Target, 2-oxo-4-hydroxy-4-carboxy-5-ureidoimidazoline decarboxylase from Portuninae: MSHVNSLSDEDFITTFGNLVENCPLVAASVVSCRPFNSLMHLHAEICSFIDELPLKGREGILRGFSMLGLPSLQQTEESRRESKVAGVPELVKSHGTEFNNLNKSYSLKFGFPFVICTWLNKEEDILHGLRSRLHNSPEEELHTGIEEVKKIALLRLKNLVSDDMDSKM

Starting nanobody (VHH), numbered sequentially along the chain: QVQLAETGGGLVQPGGARTLSCAASESLSSNTVLGWYRQAPGKPRELVAEINVFGIAIYGDSLKGRFTISRDNAANTVNLQMNNLAPEDTALYYCNALVTTRRYREQYWGQGTQVTVSS

A model of the two together, with the target as the first chain:
């Protein structure tokens, strides 16, 4: 943590600016909360910022994510790596029509893309989650989607810190 | 005001096991980080383990994989399972809760429970 706490404000925001996908505002909002006591402290500040946003702000965070399985030249490196590890290319190959139709139905119903935190080849979990969560109320799915954003942020944070930091998982 | 109460300390033989438990006096927010710290005589307080609401844990470097933290969000408790205890694990063990909001951060500490590993 001492390295993170010693970064300039600019370097901190550059380093952590995609913990929440396409939302560097989150890193900017917590940089002044330094010094952090631990990786979990930094993550807790991020979560608290997100939870205190108004309803439209939390929806805006979800809208910053790309639709799973949709190729894009503007996809972030973090998003591309996570999709590959989760087995999304294999899912598109084996169940592409259903997966794409469910994604479109989800986005139409809720006004934001389907967000799920996975890190291994979990094709069944992704499809099952998409099928089942489509039936949630808008209020339930906003909450569920934001909880997945928080998990993604923690995993991204662990990856960034594990290279040169004294953290253990 | 959150109050934390540790239980499970005491005298343990080398190689033994012990489970510490900590109960919070009230329901904790979903952003609360629960953890265990320890302080041996003449040493600074050090992190043993932390766990968030998702059950994701971080451990201190000195533990050699012998300790496991868990939490029960419904019961407002956090537990530390300690295995293969050695004399260097002798310390006062503190429960900790880090409660955060956008403008507010509070750490709450228990009174500590002594674990003594006899040589």
């Amino acid at each position: 943590m001492s390295h993170v706490n010693s970064l300039s404000d600019e370097d901190f925001i550059t380093t952590f600016g995609n913990l929440v996908e396409n939302c560097p505002l989150v890193a900017a909002s917590v940089v002044s909360c330094r010094p952090f006591n631990s990786l979990m402290h930094l993550h807790a500040e991020i979560c608290s910022f997100i939870d205190e946003l108004p309803l439209k702000g939390r929806e805006g965070i979800l809208r910053g994510f790309s639709m799973l399985g949709l190729p894009s030249l503007q996809q972030t490196e973090e998003s591309r790596r996570e999709s590959k590890v989760a087995g999304v290319p294999e899912l598109v190959k084996s169940h592409g029509t259903e997966f794409n139709n469910l994604n479109k139905s989800y986005s139409l119903k809720f006004g934001f893309p389907f967000v799920i935190c996975t890190w291994l080849n979990k094709e069944e979990d992704i499809l099952h989650g998409l099928r089942s969560r489509l039936h949630n109320s808008p209020e339930e799915e906003l909450h569920t989607g934001i909880e997945e954003v928080k998990k993604i942020a923690l995993l991204r944070l662990k990856n960034l810190v594990s290279d040169d930091m004294d953290s253990k998982m | 005001q959150v109050q934390l109460a540790e239980t499970g300390g005491g005298l343990v033989q080398p190689g033994g096991a012990r489970t510490l438990s900590c109960a919070a006096s009230e329901s904790l927010s979903s952003n609360t980080v629960l953890g265990w710290y320890r302080q041996a005589p003449g040493k600074p307080r050090e992190l043993v383990a932390e766990i968030n609401v998702f059950g994701i844990a971080i451990y201190g470097d000195s533990l050699k994989g012998r300790f496991t933290i868990s939490r029960d969000n419904a019961a407002n408790t956090v537990n530390l399972q300690m295995n293969n205890l050695a004399p260097e694990d002798t310390a006062l063990y503190y429960c900790n809760a880090l409660v955060t909001t956008r403008r507010y951060r509070e750490q709450y500490w228990g009174q500590g429970t002594q674990v003594t590993v006899s040589s």

Every structure and outcome here is a model's prediction, and none has been tested by experiment.

## Round 1: Q107T

Following Q107T, the complex with the target is predicted to be about equally stable. Gln107, in the binder's CDR3, only grazes target Asn37, and the shorter threonine makes no lasting contact. That touch seems to contribute little, and the starting design remains the incumbent.

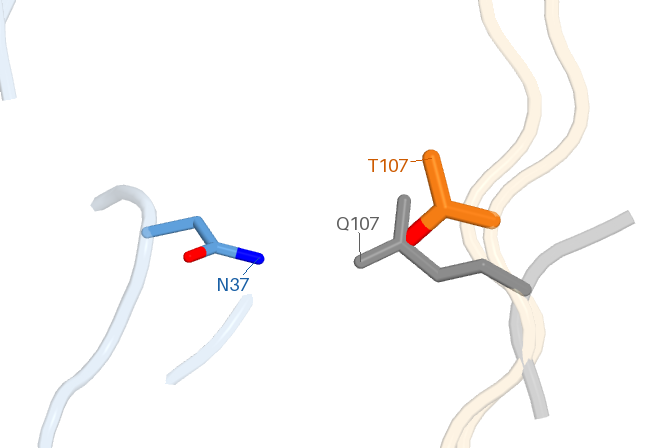
Q107T near target Asn37, with the old side chain in gray, the new one in orange and target residues in blue. Throughout, dashed lines are the polar contacts of just the one model drawn; the text follows the consensus of the predictions, so the two can differ.

## Round 2: N52I/R105I

The way I read the prediction, N52I/R105I is a loss for binding. In the incumbent, CDR2's Asn52 rests on target Met40, while CDR3's Arg105 lies against target Cys33 and Glu45 and forms a salt bridge with the glutamate. With both replaced, the model cannot place the binder reliably. Isoleucine cannot pair with a carboxylate, but either mutation could be responsible. Neither is kept.

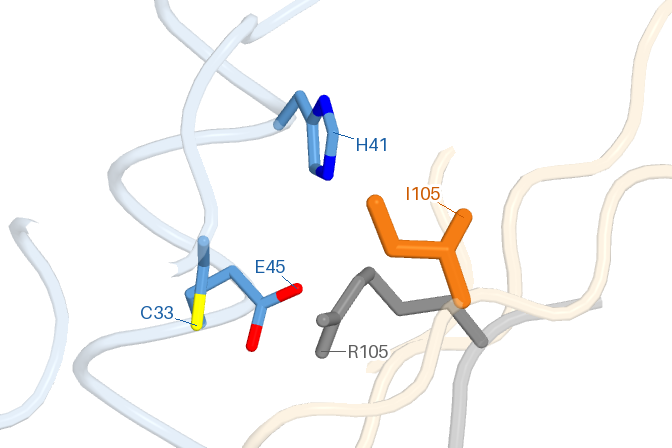
R105I with target Cys33, His41 and Glu45.

## Round 3: R105K

The modeled complex suggests that R105K, versus the incumbent, loosens binding to the target. Lysine retains the positive charge, yet no dependable binding geometry emerges. Charge alone appears insufficient: reaching target Glu45 may take arginine's length and its flat guanidinium group, which can hydrogen-bond to both carboxylate oxygens. Arg105 stays.

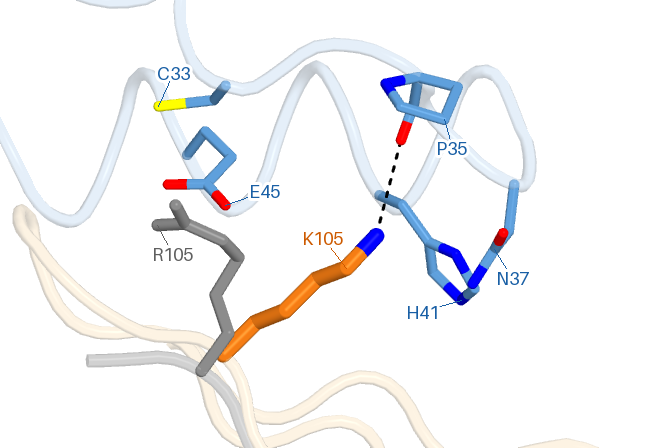
R105K with target Cys33, His41, Glu45 and their neighbors.

## Round 4: Q107N

Relative to the incumbent, Q107N probably binds about the same in the model. The shorter amide gives up the light touch on target Asn37, and binder Thr100 stops packing against target Glu45. As with threonine, shortening this peripheral side chain has little apparent cost. The incumbent stands.

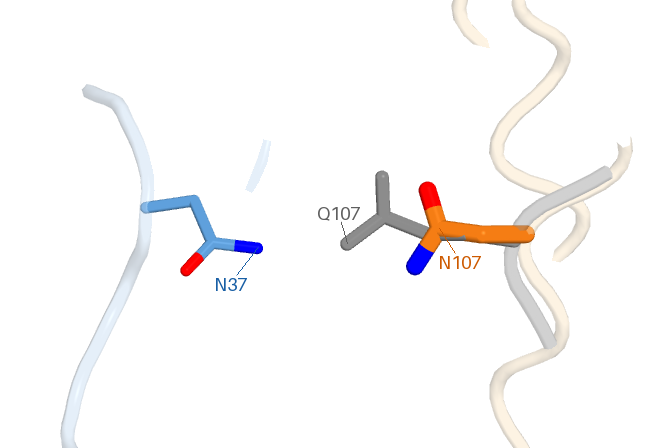
Q107N near target Asn37.

## Round 5: T100H

From what the model says, T100H likely diminishes binding. Thr100 in CDR3 sits against Ala44 and Glu45 on a target helix, and its backbone hydrogen-bonds to target Ser48. The histidine variant has no trustworthy placement. My inference is that an imidazole ring is too bulky so close to the helix, and the mutation is dropped.

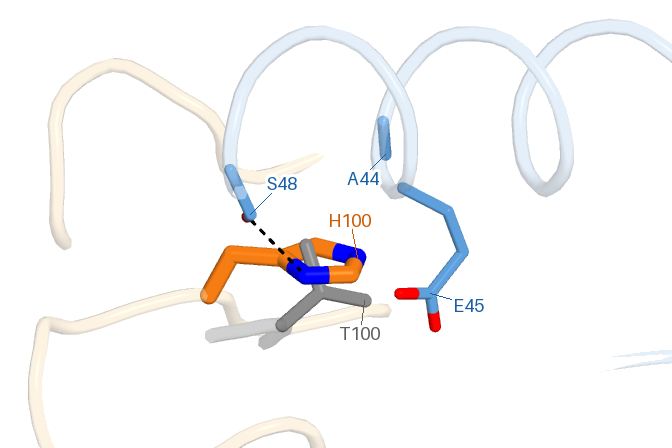
T100H with target Ala44, Glu45 and Ser48.

## Round 6: R102H

Following R102H, the computed complex is about as stable as before. Arg102 in CDR3 meets target Glu52 through packing, a backbone hydrogen bond and a salt bridge. Histidine preserves the packing and the backbone bond but loses the bridge, and binder Arg105 no longer packs on target Glu45. The ion pair with Glu52 thus looks dispensable, perhaps because water competes for it. The incumbent is unchanged.

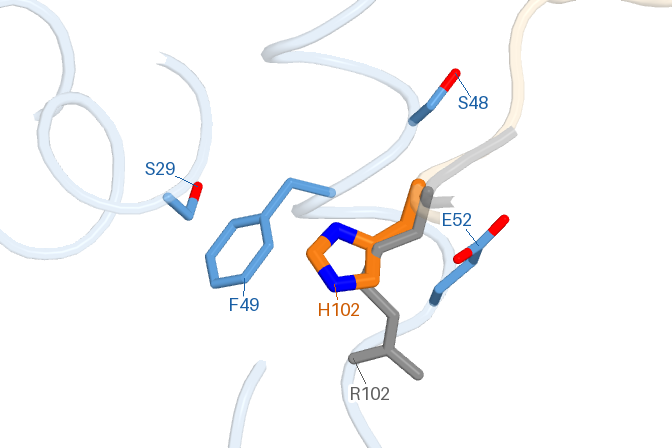
R102H with target Ser29, Ser48, Phe49 and Glu52.

## Round 7: Y59W

As I see the prediction, Y59W is a non-event for binding. Neither tyrosine nor tryptophan at this CDR2 position stays in contact with the target, so the larger ring adds no interface. A hydrogen bond from binder Asn31 to target Ser48 disappears without evident penalty. Tyr59 stays.

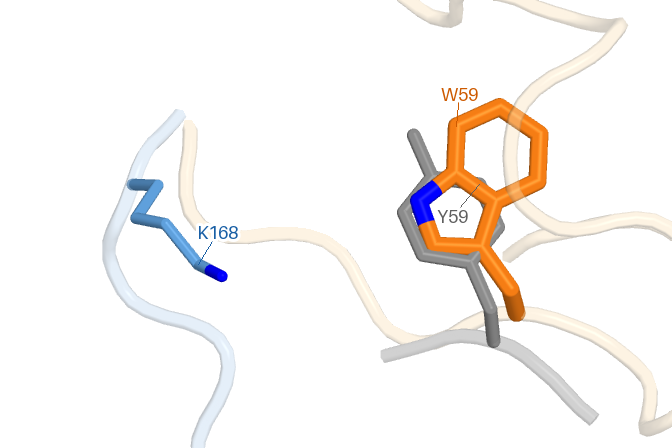
Y59W near target Lys168.

## Round 8: G55N/I58L

The modeled complex suggests that G55N/I58L tightens binding compared with the incumbent. Position 55 in CDR2 makes no sustained target contact as either glycine or asparagine. Ile58 packs against target Leu39 and Met40, and leucine keeps both while also reaching target Lys158. Binder Ile56, meanwhile, comes off Met40.

Leucine branches farther from the backbone than isoleucine, which may suit this hydrophobic patch. Asn55 could also influence the loop's shape, however, so the credit cannot be divided. The double mutant becomes the incumbent.

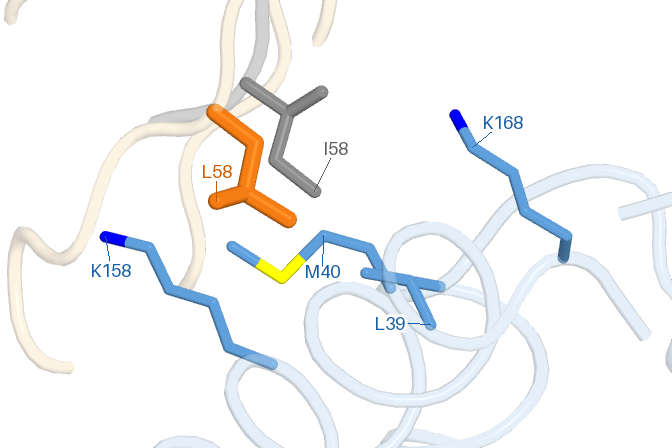
I58L with target Leu39, Met40, Lys158 and Lys168.

## Round 9: N52Q

Relative to the incumbent, N52Q is predicted to bind far worse. Binder Asn52 lies against target Met40, and glutamine offers the same amide one methylene farther out. That is enough to leave the model without a credible complex. The site may be tightly fitted, or asparagine may help hold CDR2 in shape. Asn52 is retained.

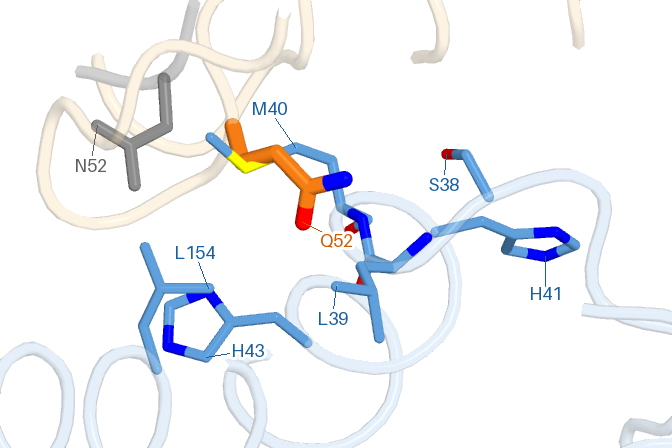
N52Q laid onto the earlier design's pose, with target Met40, His41, His43 and nearby residues.

## Round 10: T100V

Going by the model, T100V likely enhances binding. In the current incumbent, Thr100 packs on target Glu45 and makes a backbone hydrogen bond to target Ser48. Valine loses that bond but packs on both Ala44 and Glu45, while binder Ile56 gives up a contact with target Leu120.

Valine has nearly threonine's shape, with a methyl in place of the hydroxyl. Together with the histidine result, this suggests a preference for a compact, nonpolar group against Ala44. Val100 is carried forward.

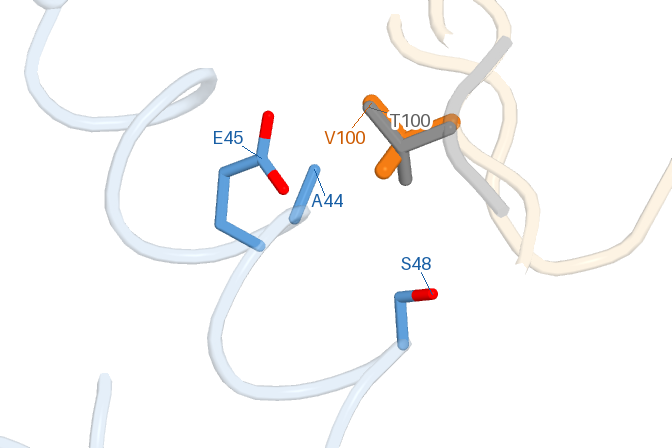
T100V with target Ala44, Glu45 and Ser48.

## Round 11: Y59W/V100E

Following Y59W/V100E, the complex is predicted to be much less stable. Tyr59 has no regular target contact, Val100 covers target Ala44 and Glu45, and the double mutant cannot be positioned with confidence. Y59W alone was neutral on an earlier design, so suspicion falls on Glu100, which would put a negative charge beside Glu45 where a nonpolar group had fitted. Both mutations are discarded.

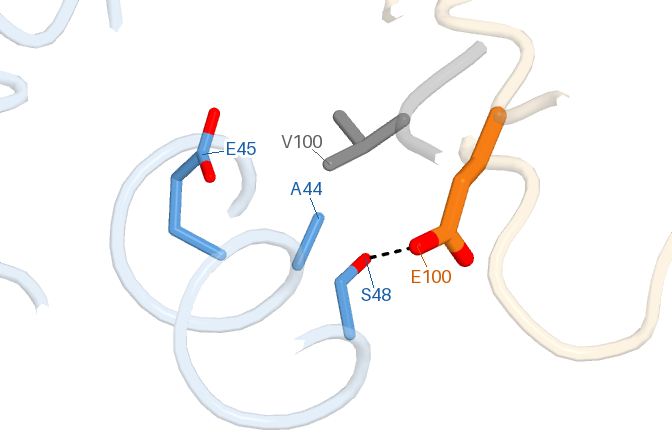
V100E with target Ala44, Glu45 and Ser48.

## Round 12: Y59H

The way I see the modeled result, Y59H makes no real difference to binding. Like tyrosine and tryptophan, histidine forms no persistent contact with the target. Position 59 seems indifferent to which of these rings it carries, and the incumbent keeps its tyrosine.

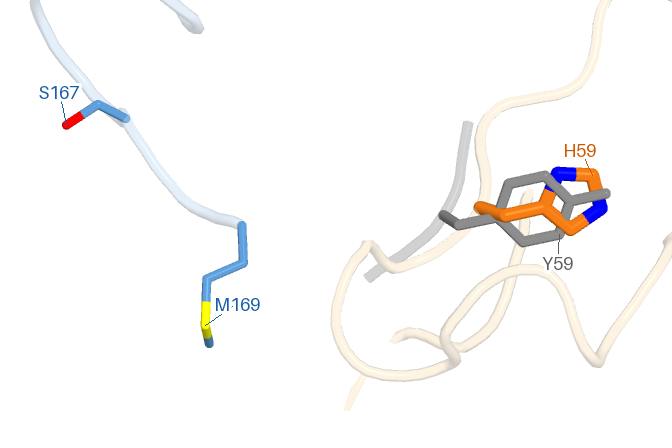
Y59H near target Ser167 and Met169.

## Round 13: R102G

The modeled complex suggests that R102G, versus the incumbent, strengthens binding. By now Arg102 packs on target Glu52 and hydrogen-bonds to it through the backbone, with no salt bridge. Glycine merely brushes target Ser48 and Glu52, so the contacts do not explain the gain. Since histidine was neutral here, arginine's charge seems unnecessary, and removing the side chain may let CDR3 settle more comfortably. Gly102 joins the incumbent.

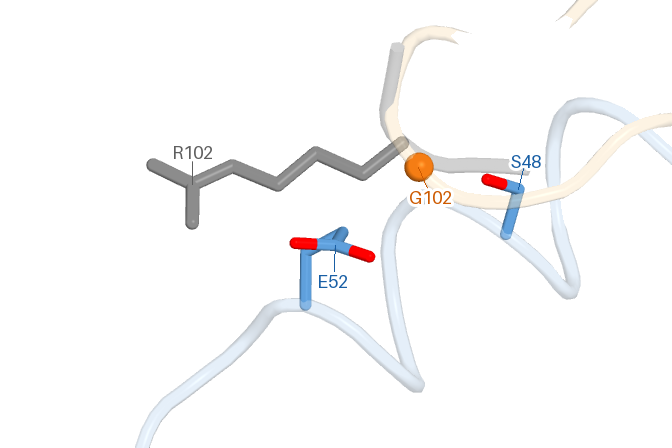
R102G with target Ser48 and Glu52.

## Round 14: R105K

Relative to the present incumbent, R105K is expected to bind worse. This time the model shows where lysine goes: it rests on target His41, abandoning arginine's packing and salt bridge with Glu45. Binder Asn31 also loses a hydrogen bond to the backbone of target Ala44. This supports the inference from round 3 that lysine cannot reproduce arginine's hold on Glu45, and Arg105 remains.

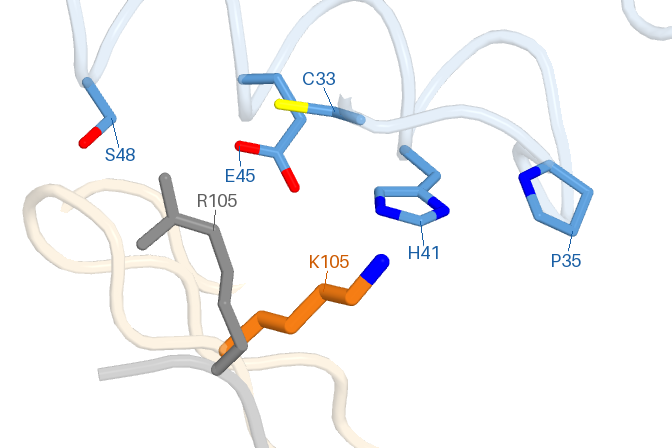
R105K with target His41, Glu45 and surrounding residues.

## Round 15: N52M/V100L

From what the model says, N52M/V100L likely weakens binding. Met52 extends beyond asparagine's contact with target Met40 to Ala44 and Cys47, while Leu100 packs on target Ala44 and Glu45 as valine did. Elsewhere, binder Asn31 trades its hydrogen bond to the Ala44 backbone for one to target Asp51, binder Phe54 gains target His43, and binder Ile56 leaves target Trp119.

Both new side chains are larger and both press on Ala44, so crowding may shift the loops and outweigh the added contact. The pair does not show which matters more, and neither is kept.

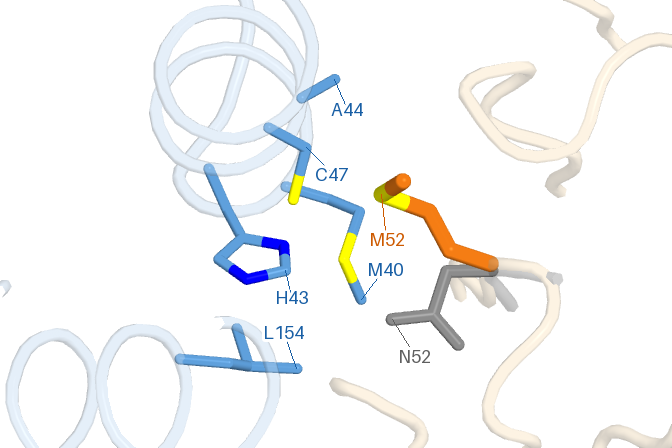
N52M with target Met40, His43, Ala44, Cys47 and Leu154.

## Round 16: I56V/R105Y

Following I56V/R105Y, the computed complex is far less stable. Ile56 in CDR2 packs on target Trp119, Lys151 and Leu154, and valine exchanges Lys151 for Met40 and Lys158. Tyr105 lies on target His41, forfeiting the packing and salt bridge with Glu45. Binder Asn31, Phe54 and Leu98 pick up target Ser48, His43 and Asn37, respectively, but Asn31 loses its bond to the Ala44 backbone.

Given the lysine results, the missing salt bridge is a plausible cause, although I56V may contribute. The incumbent stands.

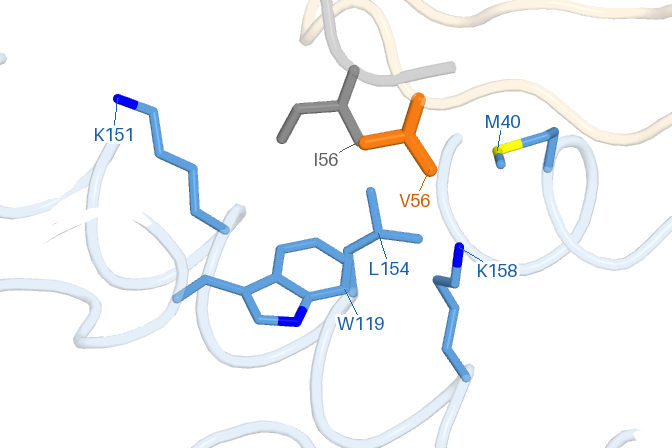
I56V with target Met40, Trp119, Lys151, Leu154 and Lys158.

## Round 17: N31L

As I read the prediction, N31L is a gain for binding. Asn31 in CDR1 hydrogen-bonds to the backbone of target Ala44, whereas leucine has no consistent target contact. At the same time, binder Phe54 gains packing on target His43. That contact also appeared in weaker variants, so it does not account for the outcome by itself. Possibly, releasing the polar contact lets the other loops seat better. Leu31 is carried forward.

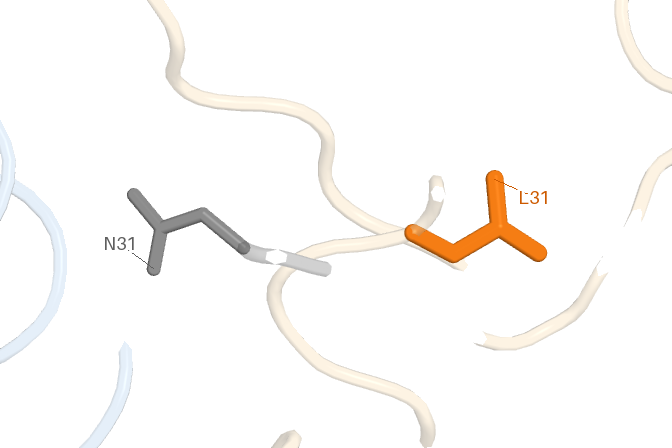
N31L, with the old binder laid onto the new pose and no target residue close enough to be drawn.

## Round 18: T32K

The modeled complex suggests that T32K loosens binding relative to the incumbent. Thr32 in CDR1 only skims target Ala44, and lysine finds no stable partner. So small a change in contact hardly explains the loss, though a long, charged side chain might disturb the loop. Thr32 stays.

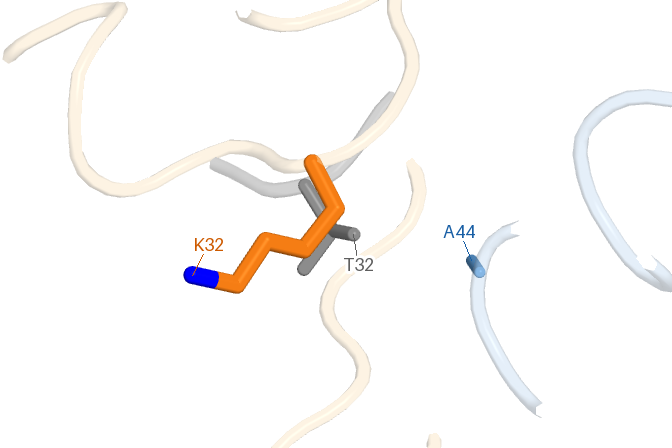
T32K near target Ala44.

## The resulting design

The best design is the incumbent from round 17, carrying N31L/G55N/I58L/T100V/R102G. It is predicted to bind far better than the starting nanobody, and its interface is modeled with confidence.

Final sequence: QVQLAETGGGLVQPGGARTLSCAASESLSSLTVLGWYRQAPGKPRELVAEINVFNIALYGDSLKGRFTISRDNAANTVNLQMNNLAPEDTALYYCNALVVTGRYREQYWGQGTQVTVSS

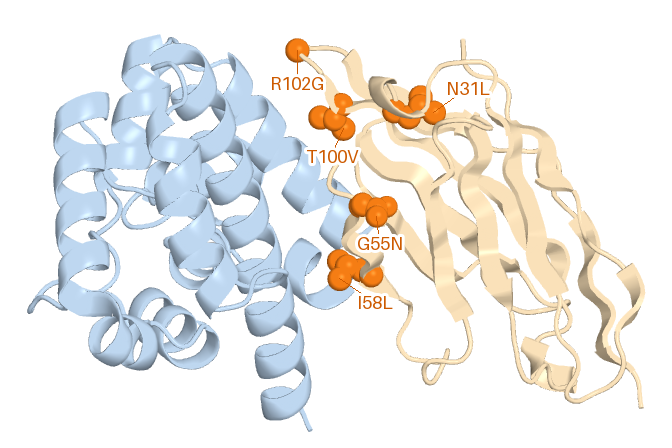
The whole final complex, with the target in pale blue, the binder in pale orange and side chains that differ from the start as orange spheres.

## What this target wants

The predictions favor close, largely nonpolar packing around target Met40, which is met by binder Val33, Glu50, Asn52 and Leu58. Glu50 also hydrogen-bonds to target Ser38, and Leu58 reaches target Leu39 and Lys158. The binder's aromatic Phe54 lies against target His43, Glu147, Lys150 and Lys151, its Ile56 against Trp119 and Leu154, and its Leu98 against His41. Positions 33, 50, 54 and 98 were never varied, so their support comes from contacts alone.

The clearest predicted preferences are for asparagine at binder position 52, a compact nonpolar valine at 100 over target Ala44, and arginine at 105 to pair with target Glu45. Glycine is favored at 102, where its backbone hydrogen-bonds to target Glu52 in the final model. Leucine is favored at 31 despite making no steady contact, while positions 59 and 107 offer little leverage.

The predictions argue against lengthening the side chain at 52, placing a ring or negative charge at 100, putting lysine at 32, and replacing Arg105, even with another positive residue. On this surface, fit appears to matter more than simply adding contacts.